# Mutating a nanobody against a PAS domain-containing protein

The target was a PAS domain-containing protein from Pseudomonadota.

Target sequence: MGEETFHPDTRALLAYGRALAGAPGATPKKGGADQVLERLFVIERTKEGRMPIRTFGQDLVKVFGRDLREHDFARFFLAPDLALMNALIDASAAAGEPAIARVTAETVCGRKLGAEILLTPLKIDATLGNRYLGLFQALGGEHFLGGRNVQFLRLGSLHPPAAKTPKAMRLVVVND

Starting nanobody, numbered sequentially along the chain: EVQLVESGGGLVQAGGSLRLSCVASGITYIPLIQAWYRQPPGNERDWVATIRLGSTSYADSVKGRFTVSRDNAKNTLYLQMNSLEPEDTATYYCWDFQLAIWGQGTLVTVSS

Predicted structure:
């Protein structure tokens, strides 16, 4: 799947994450990067398999309807999806490059919002190397009519780093 | 170990200036959001200034007197503090969004 299918803001942060991987000439431009900053978050993967949210932008408070500090990002996914998310994050960590998941975010009242989640490893010393910069990018406007509190994230498709993307992993959205 | 290290604090007379620095060690990313906070003696930590890729913002109490800036080549965040007042006395901390940590702080004391 080509990069042209992702939201432009997701593509902007994809370029930033690749610069972290070893191409330091790629700096996010003001117009693109400024637009995404309030949708960013940082998770840490613990040895126990939790993913506490360490920081987050204010637009995420509007989507999730609560303070996300120290909430476990893994708890948004049901067990089969969590296993796939862990595999995606492992592929990202192994490559040192961003990975993208397309998800359906479901509110407490049952409304649905399509979104892209980008995760990229933050290169810190070996003792702190389990942190990831994330972007939550909504894909449409109609979902705001009814829902405020996203409760669950359901996986649609997984997009690991290109060097590790078999075509079979580009599966259709799992909805409902 | 990754640390944010503030420096440049000290004793200064009212009306004086100081420049604080914050150096991050052990990182390879380009910072997206960094901020300065301060903790006056016996009080809570207050926001001072934020720098983003395309903008800066300031608490009302410091607008026009303080300037936040960043030198990406040196991986250093700065806070230029001019026209200092005794109310600016505090321990100053830097903060980085991607690291989600604070520095150890540097004490600024403004005497009358």
């Amino acid at each position: 799947m080509g990069e042209e299918t992702f939201h432009p803001d997701t593509r902007a942060l994809l370029a930033y994450g690749r610069a972290l991987a070893g191409a330091p000439g790629a700096t996010p431009k003001k117009g693109g990067a400024d637009q995404v900053l309030e949708r960013l978050f940082v998770i840490e993967r613990t040895k126990e398999g939790r993913m506490p949210i360490r920081t987050f932008g204010q637009d995420l408070v509007k989507v999730f309807g609560r303070d996300l500090r120290e909430h476990d990002f893994a708890r948004f996914f049901l067990a089969p999806d969590l296993a796939l998310m862990n595999a995606l994050i492992d592929a990202s960590a192994a490559a040192g490059e961003p990975a993208i998941a397309r998800v359906t975010a479901e509110t407490v009242c049952g409304r649905k919002l399509g979104a892209e989640i980008l995760l990229t490893p933050l290169k810190i010393d070996a003792t702190l190397g389990n942190r990831y910069l994330g972007l939550f990018q909504a894909l449409g406007g109609e979902h705001f009519l009814g829902g405020r509190n996203v409760q669950f994230l359901r996986l649609g498709s997984l997009h690991p780093p290109a060097a590790k993307t078999p075509k079979a992993m580009r599966l259709v959205v799992v909805n409902d | 170990e990754v640390q944010l290290v503030e420096s440049g604090g000290g004793l200064v007379q009212a009306g004086g200036s100081l420049r604080l620095s914050c150096v991050a060690s052990g990182i390879t990313y380009i910072p997206l959001i960094q901020a300065w906070y301060r903790q006056p003696p016996g009080n809570e930590r207050d926001w001072v200034a934020t720098i983003r890729l395309g903008s800066t913002s300031y608490a009302d109490s410091v607008k026009g007197r303080f300037t936040v800036s960043r030198d990406n080549a040196k991986n250093t965040l700065y806070l230029q503090m001019n026209s200092l007042e005794p109310e600016d006395t505090a321990t100053y901390y830097c903060w980085d969004f991607q690291l989600a940590i604070w520095g150890q702080g540097t004490l600024v004391t403004v005497s009358s």

Every structure and outcome here was computed; none was measured.

## 1. I30T, L32F and I33Y

Here was my read on I30T, L32F and I33Y: a predicted gain in affinity, making this variant the running best. All three mutations sat in CDR1. Leu32 had touched the target's Tyr16 and Leu37, while Phe32 spread across its Leu20, Pro28, Leu37 and Leu40. Tyr33 exchanged contact with target Leu37 for a hydrogen bond to Glu38. Thr30 lost a backbone hydrogen bond to target Tyr16 and only grazed the nearby loop. The two aromatic rings plausibly helped, but this variant alone couldn't divide the credit.

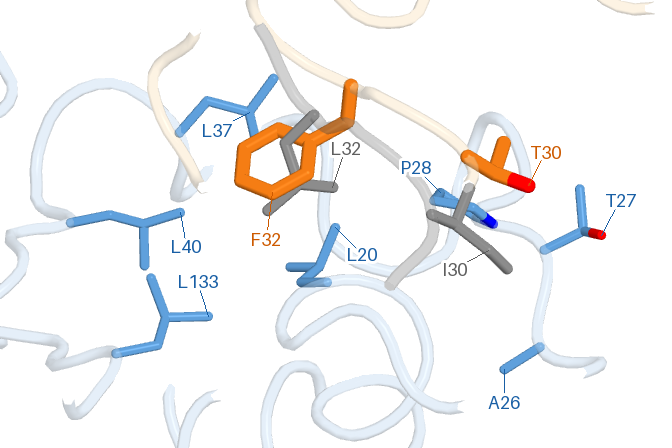
L32F and I30T, with old side chains in gray and new in orange, near target residues in blue, including Leu20, Pro28 and Leu37. These views use one predicted model apiece and draw its polar contacts as dashes; only those that persist from model to model count as bonds in the text.

## 2. F97Y and L99Y

The predicted effect of F97Y and L99Y was much weaker binding. In CDR3, Phe97 had nestled among the target's Leu40, Phe41, Val42, Thr55 and Phe56, and Leu99 against its Ile124 and Leu128. Tyrosine hydroxyls may have suited these greasy surfaces poorly, but the variant couldn't be placed reliably on the target.

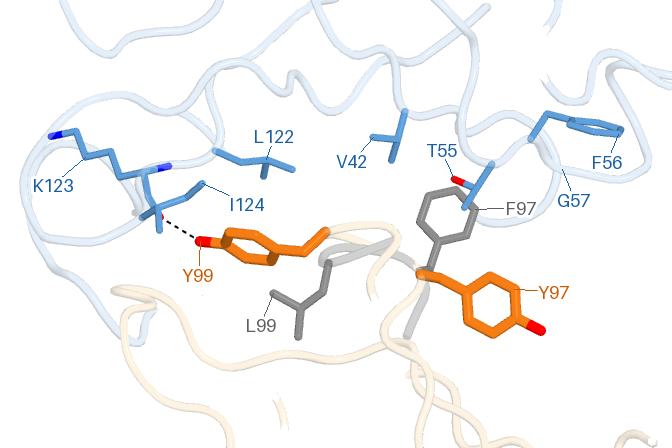
F97Y and L99Y near target Val42, Thr55 and Ile124.

## 3. F97Y

F97Y alone left the binder holding the target less tightly in the prediction. Tyr97 hydrogen-bonded to the backbone of target Leu40 and Gly57, but lost contact with Phe41, Val42 and Phe56. I inferred that the new bonds didn't repay the lost packing.

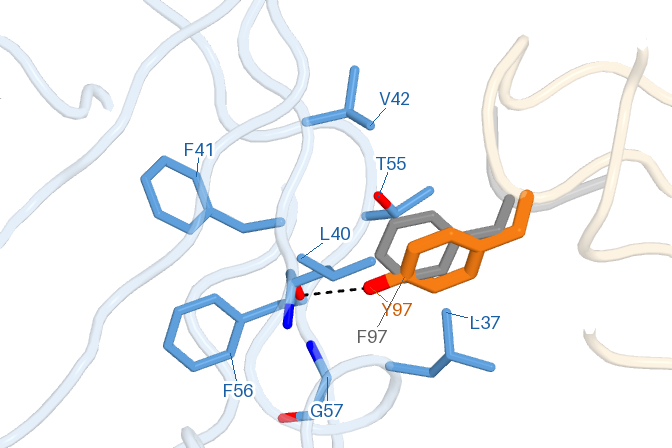
F97Y among target Leu40, Phe41, Val42, Phe56 and Gly57.

## 4. Y33I

With Y33I, the binder was predicted to rank far below the running best. Restoring isoleucine removed the hydroxyl that had reached target Glu38, and no dependable complex emerged. That suggested Tyr33 was an important part of the first variant, at least alongside Thr30 and Phe32.

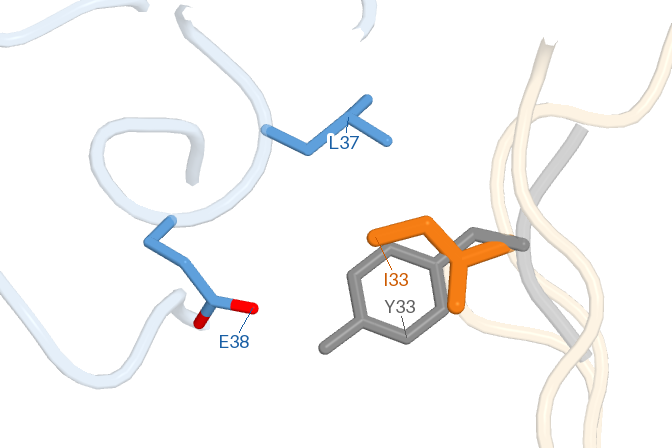
Y33I beside target Leu37 and Glu38.

## 5. I27V, L53T and I101T

The variant with I27V, L53T and I101T was modelled as a badly compromised binder. Ile27 in CDR1 had rested against target Ile124 and Asp125, and Leu53 in CDR2 against target Pro28 and Leu37. Ile101 in CDR3 had no lasting contact. Trimming two hydrophobic contacts may have hurt, though the binding arrangement was too uncertain to tell.

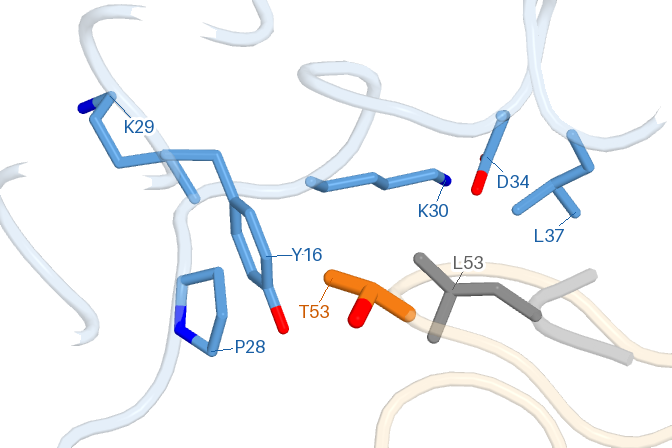
L53T near target Pro28, Asp34 and Leu37.

## 6. I27R and L99M

My read on I27R and L99M was a predicted loss in affinity. Arg27 kept its neighbours and added a salt bridge to target Asp125. Met99 still touched target Ile124 and made its backbone bond to Arg131, but no longer reached Leu128. A new salt bridge apparently wasn't enough, and either mutation could have been responsible.

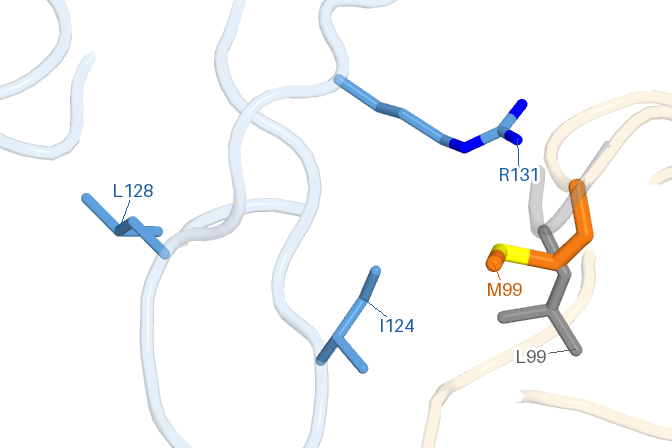
L99M beside target Ile124, Leu128 and Arg131.

## 7. L53I, F97Y and A100D

The expected effect of L53I, F97Y and A100D was far weaker binding, and no convincing complex was found. Besides repeating the unfavorable Tyr97, this variant reshaped the side chain facing target Pro28 and Leu37, and put a charge where little Ala100 had met target Arg54 and Thr55. I couldn't separate those costs.

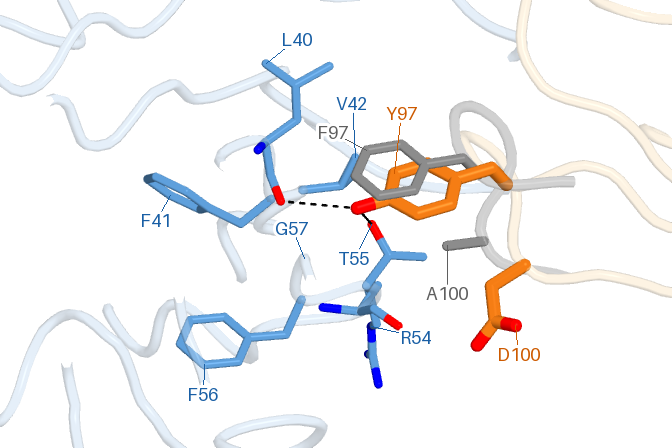
F97Y and A100D near target Val42, Arg54 and Thr55.

## 8. Q98L

Q98L left the binder gripping the target more tightly in the prediction, and this variant became the running best. Gln98 in CDR3 had hydrogen-bonded to the backbone of target Leu20. Leu98 instead lay against the target's Leu122 and Leu133, with a backbone hydrogen bond to Arg131. The binder's Thr28 also gained hydrogen bonds to target Ile124. Two strand leucines presumably made better company for a hydrophobic side chain than for an amide.

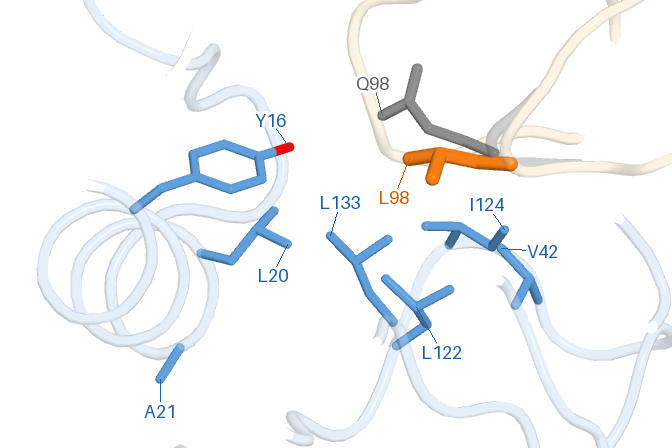
Q98L among target Leu20, Leu122 and Leu133.

## 9. F32T, W95H and F97M

With F32T, W95H and F97M, predicted binding fell far below the running best. Phe32 had covered target Tyr16, Pro28 and Leu37, Phe97 had occupied the patch around target Val42, and Trp95 in CDR3 had just brushed target Thr55. Losing both phenyl rings probably stripped away much packing, although there was no trustworthy structure to check.

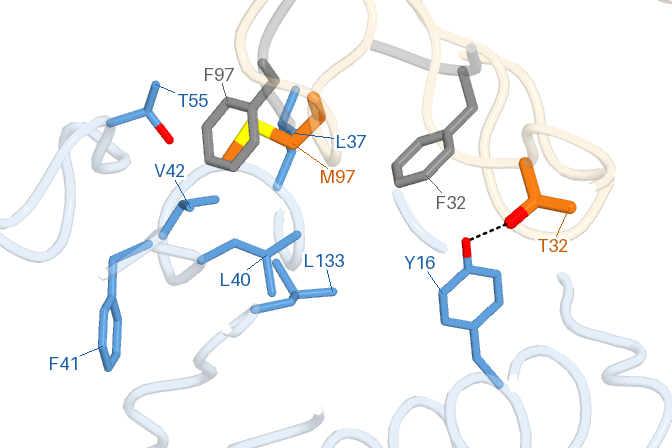
F97M and F32T near target Tyr16, Leu37, Val42 and Thr55.

## 10. I27G, Y29R and L98V

The variant with I27G, Y29R and L98V behaved as a much poorer binder in the calculation. In CDR1, Gly27 gave up a light contact, and Arg29 only skimmed target Lys123, whereas Tyr29 had leaned on target Ile124. The shorter Val98 kept target Leu122 but lost Leu133, and the binder's Thr28 lost its hydrogen bonds. These losses likely added up along one stretch of the target.

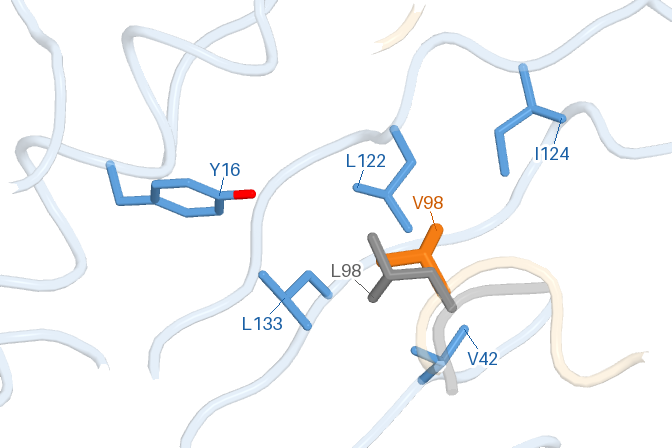
L98V near target Leu122, Ile124 and Leu133.

## 11. L53D

I read L53D as a loss in computed affinity. Leu53 had contacted the target's Pro28, Asp34 and Leu37. Asp53 touched target Lys30 instead and brought its negative charge close to target Asp34. Lost hydrophobic contact and charge repulsion were both plausible causes.

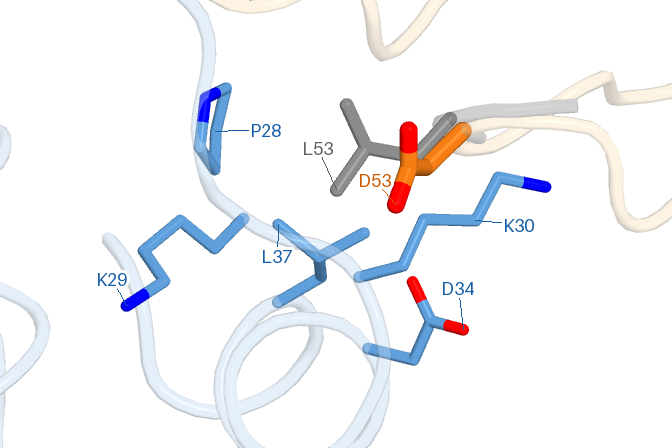
L53D near target Pro28, Lys30, Asp34 and Leu37.

## 12. R52S

The modelled effect of R52S was weaker binding. Arg52 in CDR2 had lain along target Leu37 and formed a salt bridge with Glu38 on the same helix. Ser52 hardly reached that leucine, and the binder's Leu53 lost touch with it too. Arginine's length and charge both seemed useful.

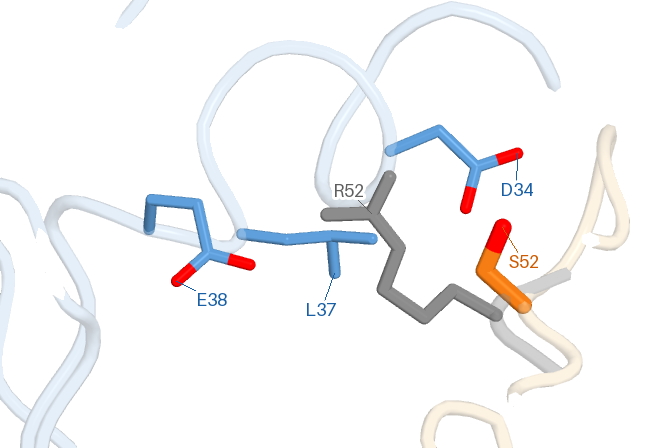
R52S beside target Asp34, Leu37 and Glu38.

## 13. T30I and R52Y

T30I and R52Y were predicted to leave the binder less tightly attached. Ile30 lacked the hydrogen bond that Thr30 by then made to the backbone of target Gly25. Tyr52 lay against the target helix and bonded to the backbone of Ala33, but lost the Glu38 salt bridge. That echoed R52S, though T30I might have shared the blame.

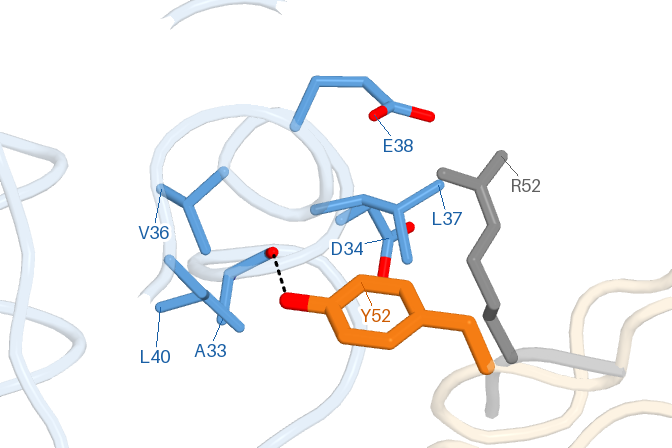
R52Y beside target Ala33, Asp34, Leu37 and Glu38.

## 14. P31L and G54S

With P31L and G54S, the binder ranked above the running best in predicted binding and replaced it. Gly54 in CDR2 had only grazed target Lys30, while Ser54 hydrogen-bonded to target Asp34 through both backbone and side chain. Position 31 in CDR1 made no persistent contact before or after, but nearby Tyr29 gained contacts with target Leu122 and Lys123 as Thr28 lost its hydrogen bonds. Serine offered the visible explanation, yet removing proline might also have helped the loop settle.

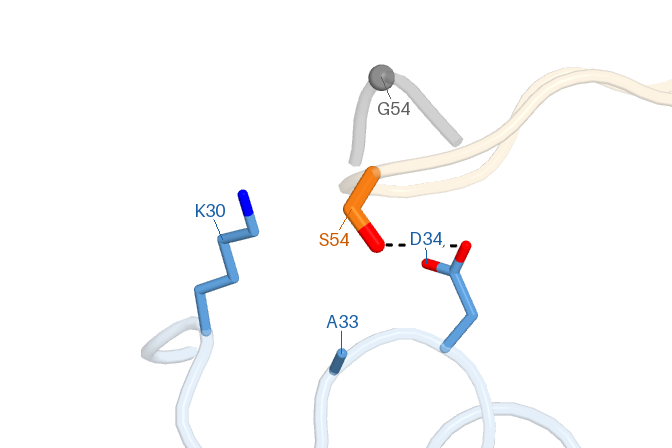
G54S near target Lys30, Ala33 and Asp34.

## 15. F97V and L98Y

The variant with F97V and L98Y came out as a severely weakened binder in the prediction, without a reliable placement. Val97 was probably too small for the patch around target Val42, and Tyr98 perhaps too bulky or polar for target Leu122 and Leu133. Neither was tried alone.

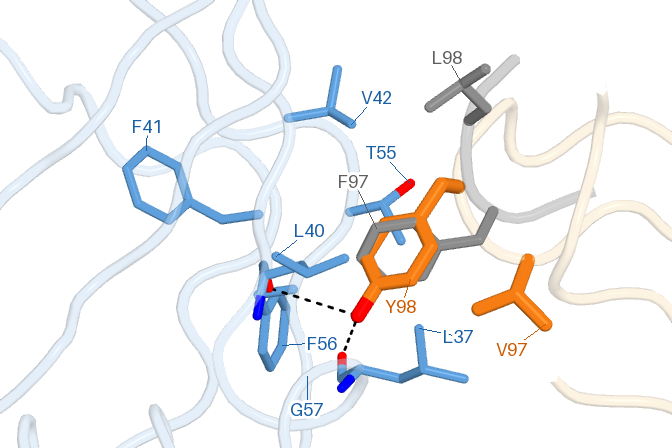
L98Y and F97V with target Leu40, Val42 and Thr55.

## 16. T28P and S55G

My read on T28P and S55G was a drop in expected affinity. Pro28 touched target Pro24, as threonine had. Gly55 in CDR2 lost Ser55's hydrogen bonds to target Asp34, and the binder's Leu53 lost its backbone bond there too. I suspected that broken network, without being able to exclude the proline mutation.

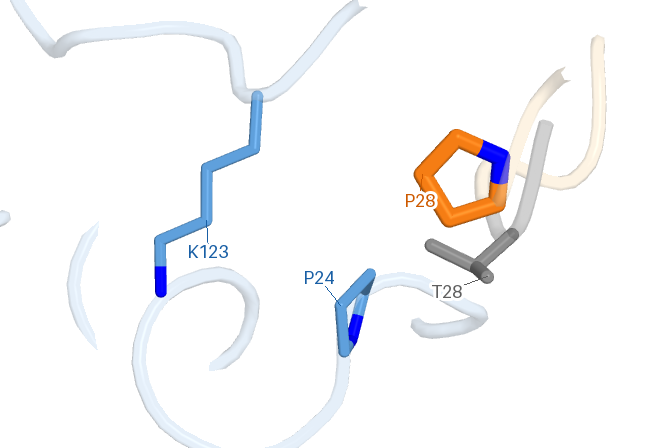
T28P near target Pro24 and Lys123.

## What this target wanted

The overall best was variant 14, which carried I30T, P31L, L32F, I33Y, G54S and Q98L. It was predicted to bind far better than the start, with a confidently modelled interface.

Final sequence: EVQLVESGGGLVQAGGSLRLSCVASGITYTLFYQAWYRQPPGNERDWVATIRLSSTSYADSVKGRFTVSRDNAKNTLYLQMNSLEPEDTATYYCWDFLLAIWGQGTLVTVSS

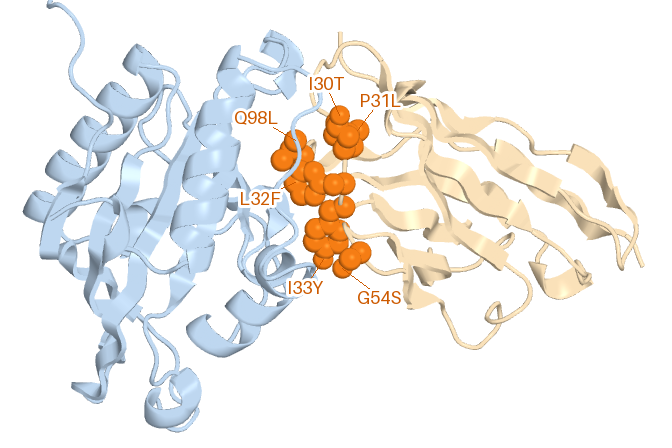
The final complex, with the target pale blue, the binder pale orange and the mutated side chains as orange spheres.

So what should you take away? Against the target's strands, the predictions favored hydrophobic CDR3 residues: Phe97 on the patch around target Val42, and Leu98 on target Leu122 and Leu133. In CDR1, they favored aromatics, with Phe32 over target Tyr16, Pro28 and Leu37, and Tyr33 bonding to target Glu38. Along that acidic helix, they favored a mixed CDR2: positive Arg52 for target Glu38, nonpolar Leu53 for target Leu37, and small hydrogen-bond donors at 54 and 55 for target Asp34. Single mutations supported binder positions 33, 52, 53, 97 and 98; the rest relied on combined changes.

The predictions argued against placing a negative charge beside target Asp34, giving up either partner of target Glu38, or trading the close packing of the binder's Phe97 for extra hydrogen bonds.